# Antibody Fv variants against a SWIM-type domain-containing protein

The target is a SWIM-type domain-containing protein.

Target sequence: MDGTLPAVAEELLKEIRKAFRETSHVPDDLLLGLKFVFGPSAVPALDLVDQRSVTRVVSPSGRTAYQVLGSSGKLYTCYSSCHFCTCPAFGFTVLQKSESLLCKHILAVYLSQAMEACQELTVSEEQLTSILLAEEEDEG

Starting Fv, numbered sequentially along each chain: VH: QVQLVQSGAEVKKPGASVKVSCKAFGYTFTDYYMHWVRQAPGQGLEWVGWIYPKSGKTNYAQKFQGRVTMTRDTSISTAYMELSRLRSDDTAVYYCARSQQPLLGFDIWGQGTMVTVSS VL: DIQMTQSPSSVSASVGDRVTIACRASESVSVYLNWYQQRPGKAPQLLIYAAFNLKSGVPSRFSGSGSGTDFTLTINSLQPEDFATYYCQQGIHKIYTFGGGTKLEIK

This is the structural model for those sequences.
Amino acid sequence: MDGTLPAVAEELLKEIRKAFRETSHVPDDLLLGLKFVFGPSAVPALDLVDQRSVTRVVSPSGRTAYQVLGSSGKLYTCYSSCHFCTCPAFGFTVLQKSESLLCKHILAVYLSQAMEACQELTVSEEQLTSILLAEEEDEG
Amino acid sequence: QVQLVQSGAEVKKPGASVKVSCKAFGYTFTDYYMHWVRQAPGQGLEWVGWIYPKSGKTNYAQKFQGRVTMTRDTSISTAYMELSRLRSDDTAVYYCARSQQPLLGFDIWGQGTMVTVSS
Amino acid sequence: DIQMTQSPSSVSASVGDRVTIACRASESVSVYLNWYQQRPGKAPQLLIYAAFNLKSGVPSRFSGSGSGTDFTLTINSLQPEDFATYYCQQGIHKIYTFGGGTKLEIK
């Protein structure tokens, strides 16, 4: 977790991690808290976690990105350190309208880490650069 | 040990149906996608579809849409593939194989089930 | 569907040789390209996942590289057990396709 989330959101994610470690289950009051804090992103993000859709991609130098396989099969790249995602909902809902704290893909990254559902994948520095450059080309 | 064990060989006539089973051992069946892949004699590998046992959700290759049904019984950790309206070109070995993450490979395969369709 | 093209379709080589097998996808699959080995009469076995990650137990003489649309499998210093058919495979969009295979034969 970085320090860019409101304290209540950070604390909620910590409580989810704690509850999951103790029982392998997230209690209903924490699930309701997710919906309250993160709004309409919460349920879709939980679905992505359940489907094991989040991969942490790491280079030997420690550079990290997250790739999230959306329910439609599209692949999105997220950077948790700056709360960035390449999906249209991040650009419209989060950046332009400020209606959601996080898009479903970034929230799925945080939840997958908390619920131990995130696969780690090591890539070369060149391969990580190729992933990053492909996202720049898609912006046009 | 982690393994997938499939039902025995089948001989069928054109127009019939076949149902192949795949029983999982040594892992949590509902945490992994189950794929079906076939291989006609002397030919390459062809993906038929997957089922996600936790939800029962499926996805089939377009070629098999309308002829294939994949099911599972989570109480006995067993996946099934049924192929209907069989044709001679459905003669193949049918494999089950698992994957944990949608994008990463199939790490455990069953031994294969030969299905022969002949008139 | 994403089409996977392997080349060559077959190769003859001797023990100790270095062999490179190519796989091209019809659209980008990022790094998510997997390689399988199939010995005659046996089920395929996962060799490399996500372009370059060796599955546990796979010898270091195997390596993979590539991203986007162009990928290679390299076998350094071929051993007798390496004579098999090799397949690439992708699953982006949760629809899976295999390459046509490359049969590696003893010269």
């Amino acid at each position: 977790m970085d320090g860019t989330l409101p304290a209540v959101a950070e604390e909620l994610l910590k409580e989810i991690r704690k509850a999951f470690r103790e029982t392998s289950h997230v209690p209903d009051d924490l699930l309701l808290g997710l919906k309250f804090v993160f709004g309409p992103s919460a349920v879709p993000a939980l679905d992505l976690v359940d489907q094991r859709s989040v991969t942490r991609v790491v280079s030997p130098s420690g550079r990290t990105a997250y790739q999230v396989l959306g329910s439609s099969g599209k692949l999105y790249t997220c950077y948790s350190s700056c709360h960035f995602c390449t999906c249209p909902a991040f650009g419209f809902t989060v950046l332009q309208k400020s209606e959601s704290l996080l898009c479903k893909h970034i929230l799925a990254v945080y939840l997958s880490q908390a619920m131990e559902a995130c696969q780690e994948l090591t890539v070369s520095e060149e391969q990580l650069t190729s992933i990053l450059l492909a996202e720049e080309e898609d912006e046009g | 040990q982690v393994q997938l064990v499939q039902s025995g060989a089948e001989v069928k006539k054109p127009g019939a149906s076949v149902k192949v089973s795949c029983k999982a051992f040594g892992y949590t069946f509902t945490d992994y996608y189950m794929h079906w892949v076939r291989q006609a004699p002397g030919q390459g590998l062809e993906w038929v579809g997957w089922i996600y046992p936790k939800s029962g959700k499926t996805n089939y290759a377009q070629k098999f849409q309308g002829r294939v049904t994949m099911t599972r019984d989570t109480s006995i950790s067993t996946a099934y593939m049924e192929l209907s309206r069989l044709r001679s070109d459905d003669t193949a070995v049918y494999y089950c194989a698992r994957s944990q993450q949608p994008l990463l490979g199939f790490d455990i395969w069953g031994q294969g089930t030969m299905v022969t369709v002949s008139s | 569907d994403i089409q996977m093209t392997q080349s060559p379709s077959s190769v003859s080589a001797s023990v100790g040789d270095r062999v490179t097998i190519a796989c091209r996808a019809s659209e980008s699959v990022s790094v998510y390209l997997n390689w399988y080995q199939q010995r005659p009469g046996k089920a395929p076995q996962l060799l490399i996942y996500a372009a370059f990650n060796l599955k546990s137990g796979v010898p270091s003489r195997f390596s993979g590289s590539g991203s986007g649309t162009d990928f290679t499998l390299t076998i350094n210093s071929l051993q007798p057990e390496d004579f098999a058919t090799y397949y690439c495979q992708q699953g982006i969009h949760k629809i899976y396709t295999f390459g046509g295979g490359t049969k590696l034969e003893i010269k």

However plausible they look, the structures and binding effects described here are computed predictions, and none has been measured.

## The CDR-H2, CDR-H3 and CDR-L1 contacts

Going by the model, heavy-chain Y52K likely diminishes binding relative to the starting design, which serves as the reference, meaning the best design so far. The tyrosine sits in CDR-H2 and hydrogen bonds to the backbone of target D50. The lysine mutant cannot be placed reliably, so its contacts are unknown. A flexible, charged chain may be a poor substitute for a rigid ring that holds a hydroxyl against the target backbone. The tyrosine stays.

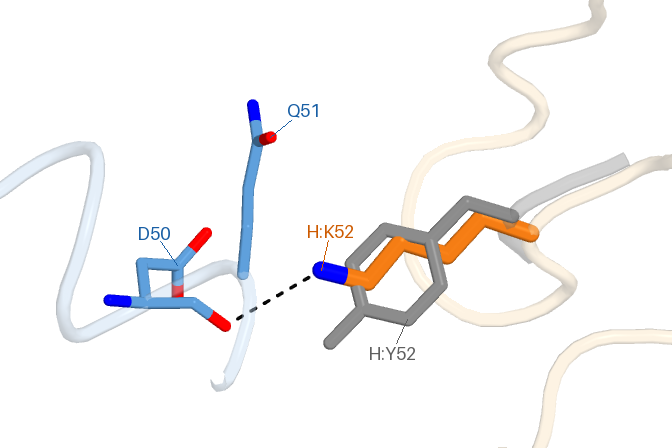
Heavy-chain Y52K beside target D50 and Q51, with the old side chain in gray, the new one in orange and the target residues in blue. The close-ups each come from a single predicted structure, whose polar contacts are dashed; a bond that most other predictions lack is treated as absent in the text.

The mutant combining heavy-chain L104V with light-chain S30T is a weaker predicted hit than the reference. Both original residues make only glancing contact: heavy-chain L104, in CDR-H3, with target Q119, and light-chain S30, in CDR-L1, with target Q67 and I131. Valine and threonine are short and branch close to the backbone, so they offer no extra reach toward the target. With no dependable structure and both mutations made together, the loss cannot be assigned to either. Neither is kept.

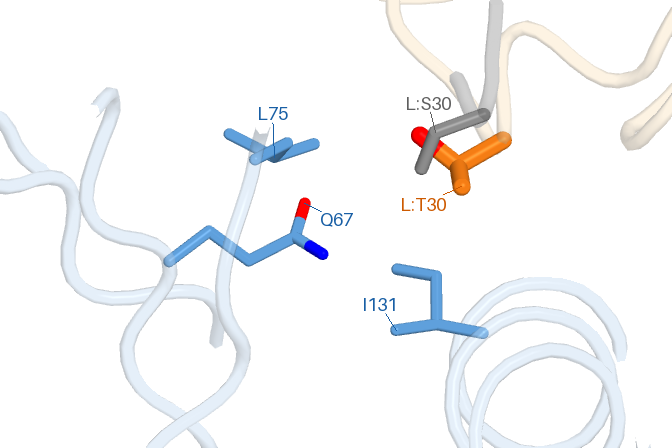
Light-chain S30T with target Q67, L75 and I131.

Once light-chain Y32N is made, the binder is expected to grip the target far more loosely than the reference does. This CDR-L1 tyrosine hydrogen bonds to target Q67 and lies against target Q67, L75 and L121, all in strands. The model gives no trustworthy arrangement for the mutant. Asparagine can form hydrogen bonds, but it is probably too short and too polar to cover the leucines as an aromatic ring does. The reference is unchanged.

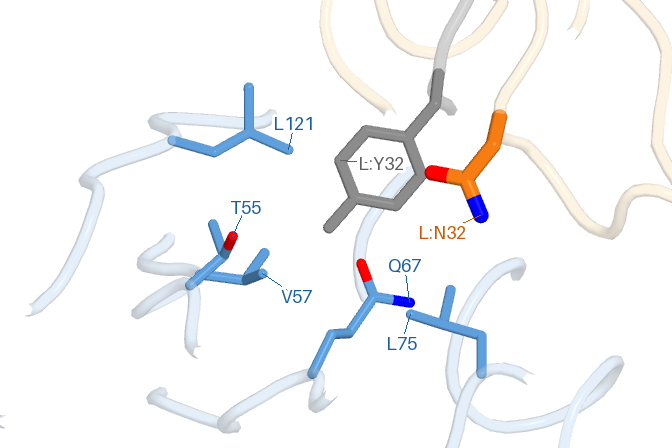
Light-chain Y32N among target T55, V57, Q67, L75 and L121.

## CDR-L2 and the target strand at L121 and T122

The light-chain N53I mutant is predicted to be about as good a binder as the reference. In CDR-L2, the asparagine hydrogen bonds to the backbone of target T122, whereas the isoleucine rests against target L121. Elsewhere, light-chain V31 loses contact with target Q127, light-chain Y49 leaves target L121, and the backbone of light-chain G66 gives up its hydrogen bond to target Q127. The new hydrophobic contact may roughly offset these losses. The mutation is not carried forward.

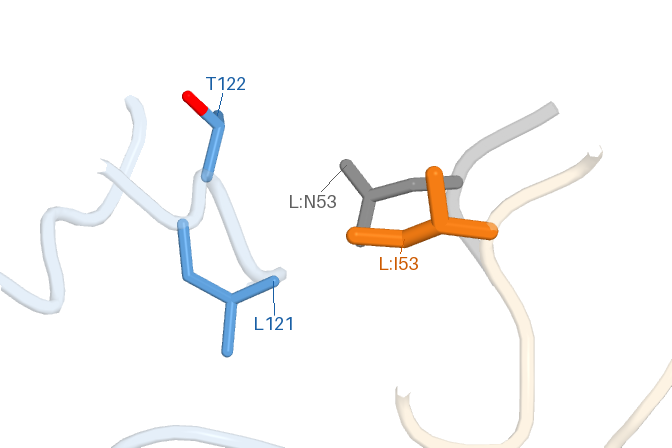
Light-chain N53I next to target L121 and T122.

In mutant light-chain N53Y, computed binding is greatly diminished. The asparagine that bonded to the backbone of target T122 is gone, and where the tyrosine settles is uncertain. Losing that bond is unlikely to be the whole explanation, because isoleucine also lacks it and is tolerated. More plausibly, the site has room for a medium-sized side chain but not for a large ring. The asparagine remains.

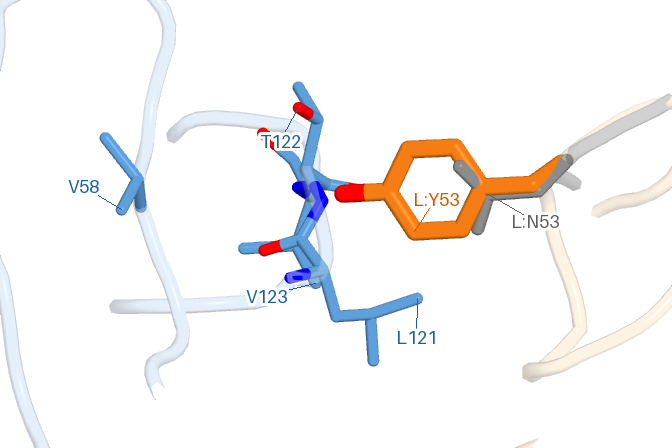
Light-chain N53Y laid onto the earlier design's pose, with target V58, L121, T122 and V123.

## CDR-L3 and CDR-H2 around target D50 and Q51

Light-chain K94D is predicted to weaken binding to the target. The CDR-L3 lysine hydrogen bonds to target Q51 and leans on target L69, a combination that suits a long hydrocarbon chain with a polar tip. The mutant's contacts cannot be read with confidence. Aspartate presumably offers the leucine little nonpolar surface while bringing a negative charge close to it. The mutation is dropped.

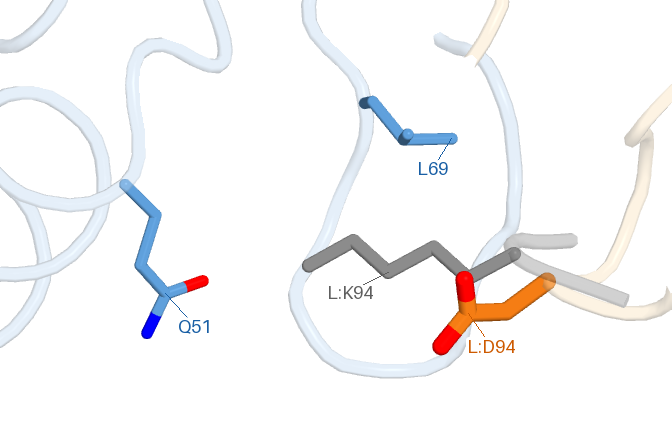
Light-chain K94D superimposed on the earlier design's pose, with target Q51 and L69.

From what the model says, heavy-chain Y52N likely reduces binding. It removes the tyrosine that bonds to the backbone of target D50, and no reliable structure shows what the asparagine does instead. A small neutral amide therefore falls short here, as the long, charged lysine does. This suggests that hydrogen-bonding ability alone is insufficient and that the ring's shape and reach matter. The reference stands.

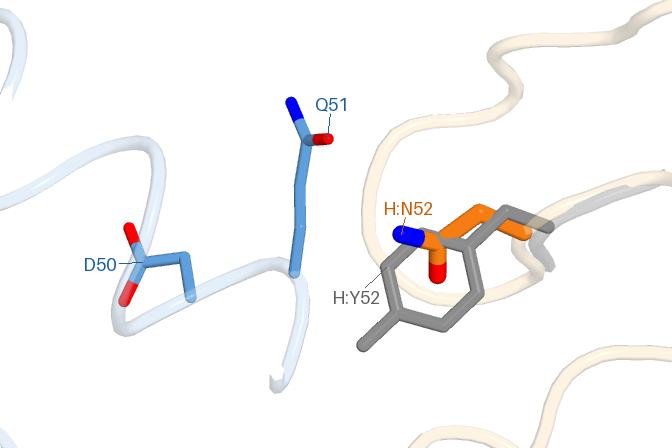
Heavy-chain Y52N near target D50 and Q51.

## The light-chain loops and CDR-H3

The binder with light-chain S30Q is a far stronger predicted hit than the reference. Where serine only grazes target Q67 and I131, glutamine hydrogen bonds to the former and packs against the latter. Heavy-chain Y33 also gains a hydrogen bond to the backbone of target Q51. The longer side chain seems to span a gap that serine, and probably the threonine tried earlier, cannot fill. This mutant becomes the reference.

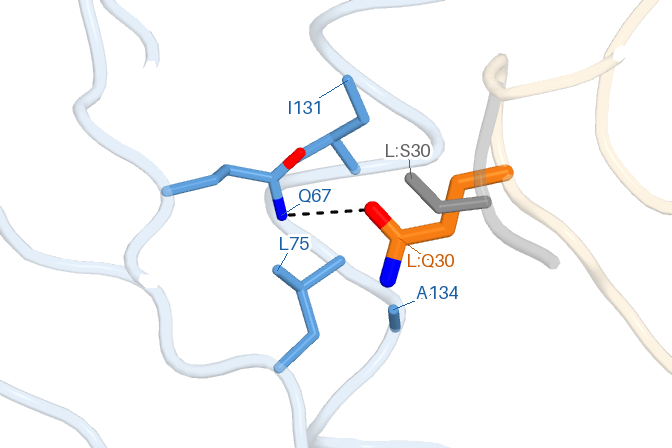
Light-chain S30Q with target Q67, L75, I131 and A134.

With heavy-chain Q101T and light-chain F52S made together, the binder is expected to hold the target more tightly than the reference does. In CDR-H3, the glutamine touches target R52 and Q119, while the threonine keeps only the Q119 contact. In CDR-L2, the phenylalanine lies against target V123 and Q127, while the serine just brushes Q127. Meanwhile, light-chain K94 gains a hydrogen bond to the backbone of target G70 and a contact with target G73.

Both mutated sites lose contact, so local packing does not explain the improvement. Smaller side chains may let the Fv seat itself differently, but neither mutation can be credited alone. Both pass into the new reference.

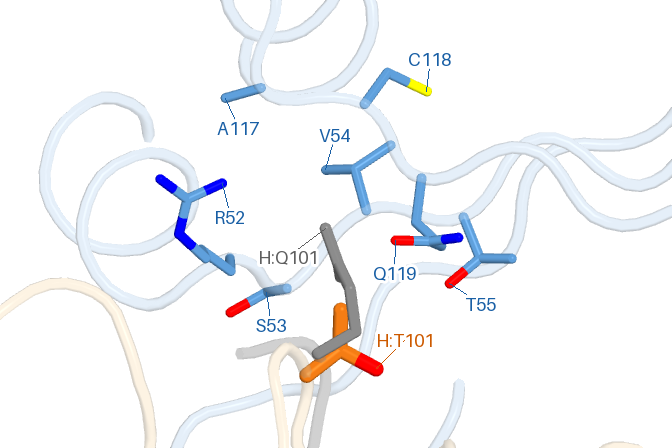
Heavy-chain Q101T with surrounding target residues, including R52, T55 and Q119.

The light-chain V31P mutant is modelled as a much worse binder than the reference. This CDR-L1 valine nestles against target V123, Q127 and I131. Proline still meets target V123 and I131 but loses Q127, and the neighbouring light-chain Q30 loses its hydrogen bond to target Q67. Because proline restricts the backbone, it may distort the loop enough to misalign its neighbour. The valine is retained.

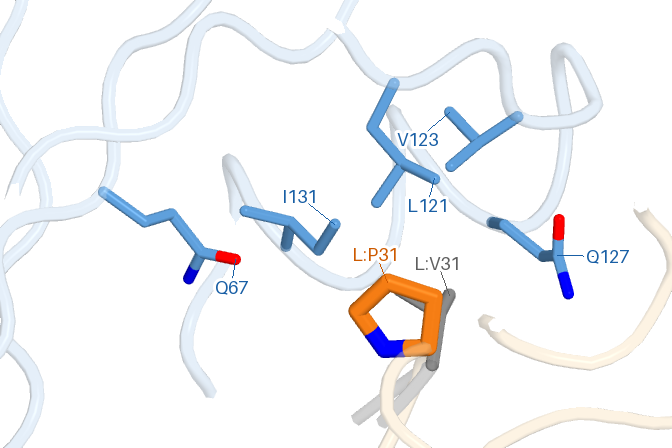
Light-chain V31P among target Q67, L121, V123, Q127 and I131.

For mutant light-chain Y32Q, predicted binding falls sharply. In the reference, the tyrosine still bonds to target Q67 and covers target L75 and L121, but the model cannot settle on a placement for the glutamine. Although longer than the asparagine tried here before, glutamine also lacks a broad, flat face, which points to the ring as the missing feature. The mutation is discarded.

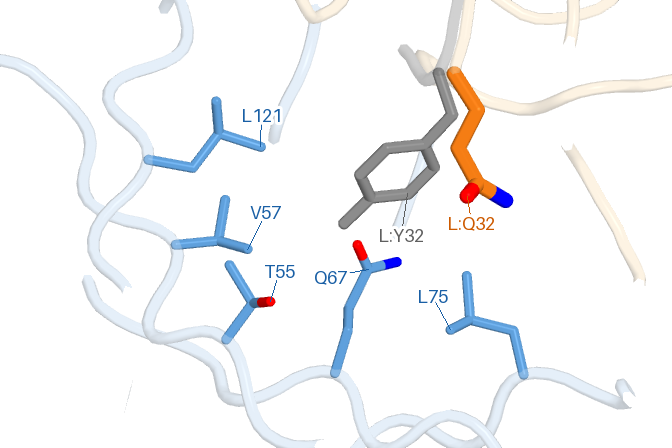
Light-chain Y32Q with target T55, V57, Q67, L75 and L121.

Light-chain K94H strengthens computed binding to the target. In the current reference, the lysine contacts target L69 and G73 and hydrogen bonds to the backbone of target G70. Histidine keeps only the contact with target L69, but others appear elsewhere: heavy-chain P102 meets target R52, light-chain S67 hydrogen bonds to target S130, and light-chain H93 rests on target G73.

A compact, largely neutral ring may suit the leucine in a way that aspartate does not, while letting the surrounding loops settle closer. The histidine is carried forward in the new reference.

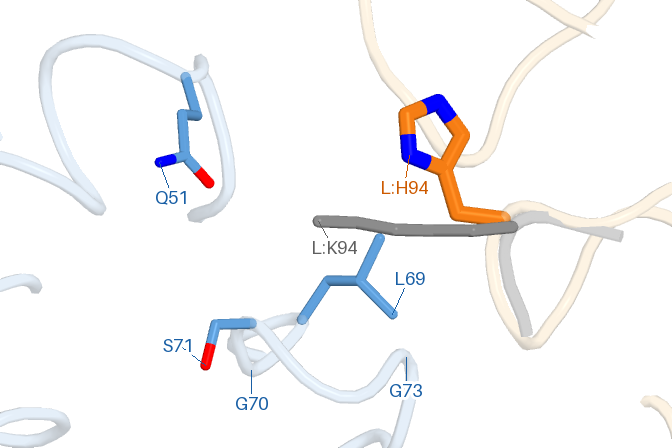
Light-chain K94H beside target Q51, L69, G70, S71 and G73.

## CDR-L1 over target Q67, L75 and L121

According to the model, light-chain Y32A likely cuts binding by a large margin. The tyrosine's hydrogen bond to target Q67 and its packing across target Q67, L75 and L121 disappear, and alanine makes no lasting contact of its own.

The rest of the interface rearranges. Heavy-chain L103 picks up target Q67 and L121, and light-chain H94 picks up target G73. However, heavy-chain Y33 loses its bond to the backbone of target Q51, and heavy-chain T101 and P102 come away from target Q119 and R52, respectively. CDR-H3 appears to shift toward the vacated space without making up for the ring. The reference keeps its tyrosine.

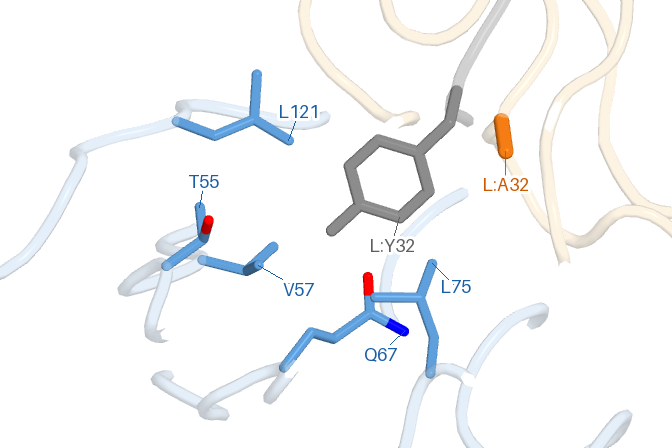
Light-chain Y32A facing target T55, V57, Q67, L75 and L121.

When light-chain Y32Q is made again, now alongside light-chain H94, the binder is predicted to grip far more loosely than the reference. As before, the tyrosine that spans target Q67, L75 and L121 is removed, and the glutamine's position is unresolved. The change in CDR-L3 does not seem to make the ring any more dispensable, and the mutation is again left out.

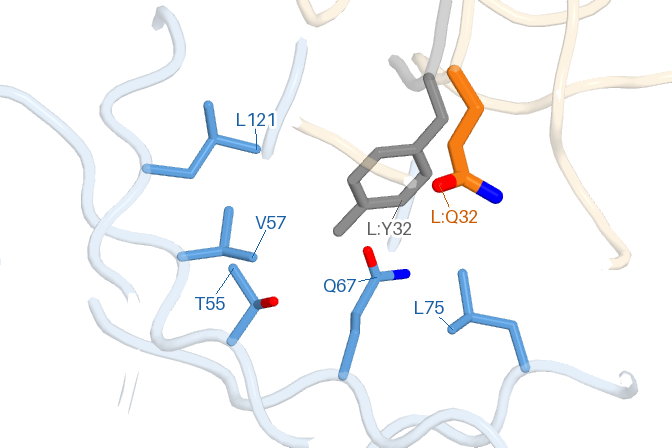
Light-chain Y32Q and target residues T55, V57, Q67, L75 and L121.

## CDR-H1 and CDR-H2 at the target helix

The mutant carrying heavy-chain Y33E and Y52R is computed to be a worse binder than the reference. In CDR-H1, heavy-chain Y33 hydrogen bonds to the backbone of target Q51, whereas glutamate finds no stable partner. In CDR-H2, arginine preserves the tyrosine's packing against target Q51, but trades the bond to the backbone of target D50 for one to Q51. Heavy-chain P102 also loses target R52, heavy-chain L103 loses target L75, and light-chain H93 loses its packing against target G73.

The result agrees with the earlier losses on replacing heavy-chain Y52, although the effects of the two mutations cannot be separated. Neither is adopted.

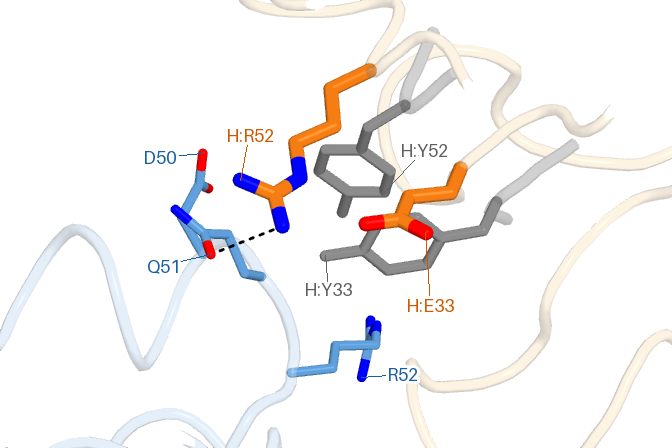
Heavy-chain Y33E and Y52R with target D50, Q51 and R52.

## The whole interface

The best design overall carries heavy-chain Q101T and light-chain S30Q, F52S and K94H. Its predicted binding is far better than that of the start, and its interface is modelled with confidence.

Final Fv: VH: QVQLVQSGAEVKKPGASVKVSCKAFGYTFTDYYMHWVRQAPGQGLEWVGWIYPKSGKTNYAQKFQGRVTMTRDTSISTAYMELSRLRSDDTAVYYCARSQTPLLGFDIWGQGTMVTVSS VL: DIQMTQSPSSVSASVGDRVTIACRASESVQVYLNWYQQRPGKAPQLLIYAASNLKSGVPSRFSGSGSGTDFTLTINSLQPEDFATYYCQQGIHHIYTFGGGTKLEIK

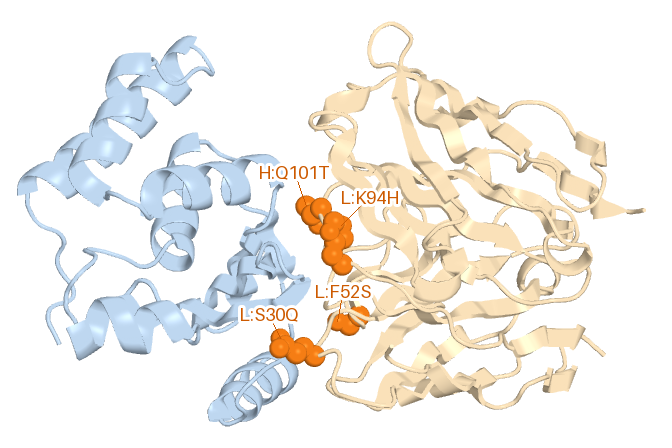
The whole final complex, with the target in pale blue, the binder in pale orange and the side chains that differ from the start as orange spheres.

Above all, the predictions favor a well-fitted CDR-L1. Light-chain position 32 calls for tyrosine, which bonds to target Q67 while covering target L75 and L121. Light-chain position 30 benefits from the reach of glutamine toward target Q67 and I131. Between them, light-chain V31 supplies a small hydrophobic side chain for target V123, Q127 and I131.

Around this core, the predictions favor histidine at light-chain position 94, against target L69, and a medium-sized residue, asparagine or isoleucine, at light-chain position 53. Tyrosine is preferred at heavy-chain position 52, where it bonds to the backbone of target D50. Heavy-chain Y33 bonds to the backbone of target Q51 but is never mutated alone, and the salt bridge from heavy-chain K54 to target D50 is untested. The smaller heavy-chain T101 and light-chain S52 are favored as a pair, with the serine hydrogen bonding to target Q127 in the final model.

On the light chain, the predictions argue most strongly against alanine or an amide at position 32, proline at 31 and a bulky ring at 53. They also disfavor aspartate at light-chain position 94, and lysine or asparagine in place of heavy-chain Y52.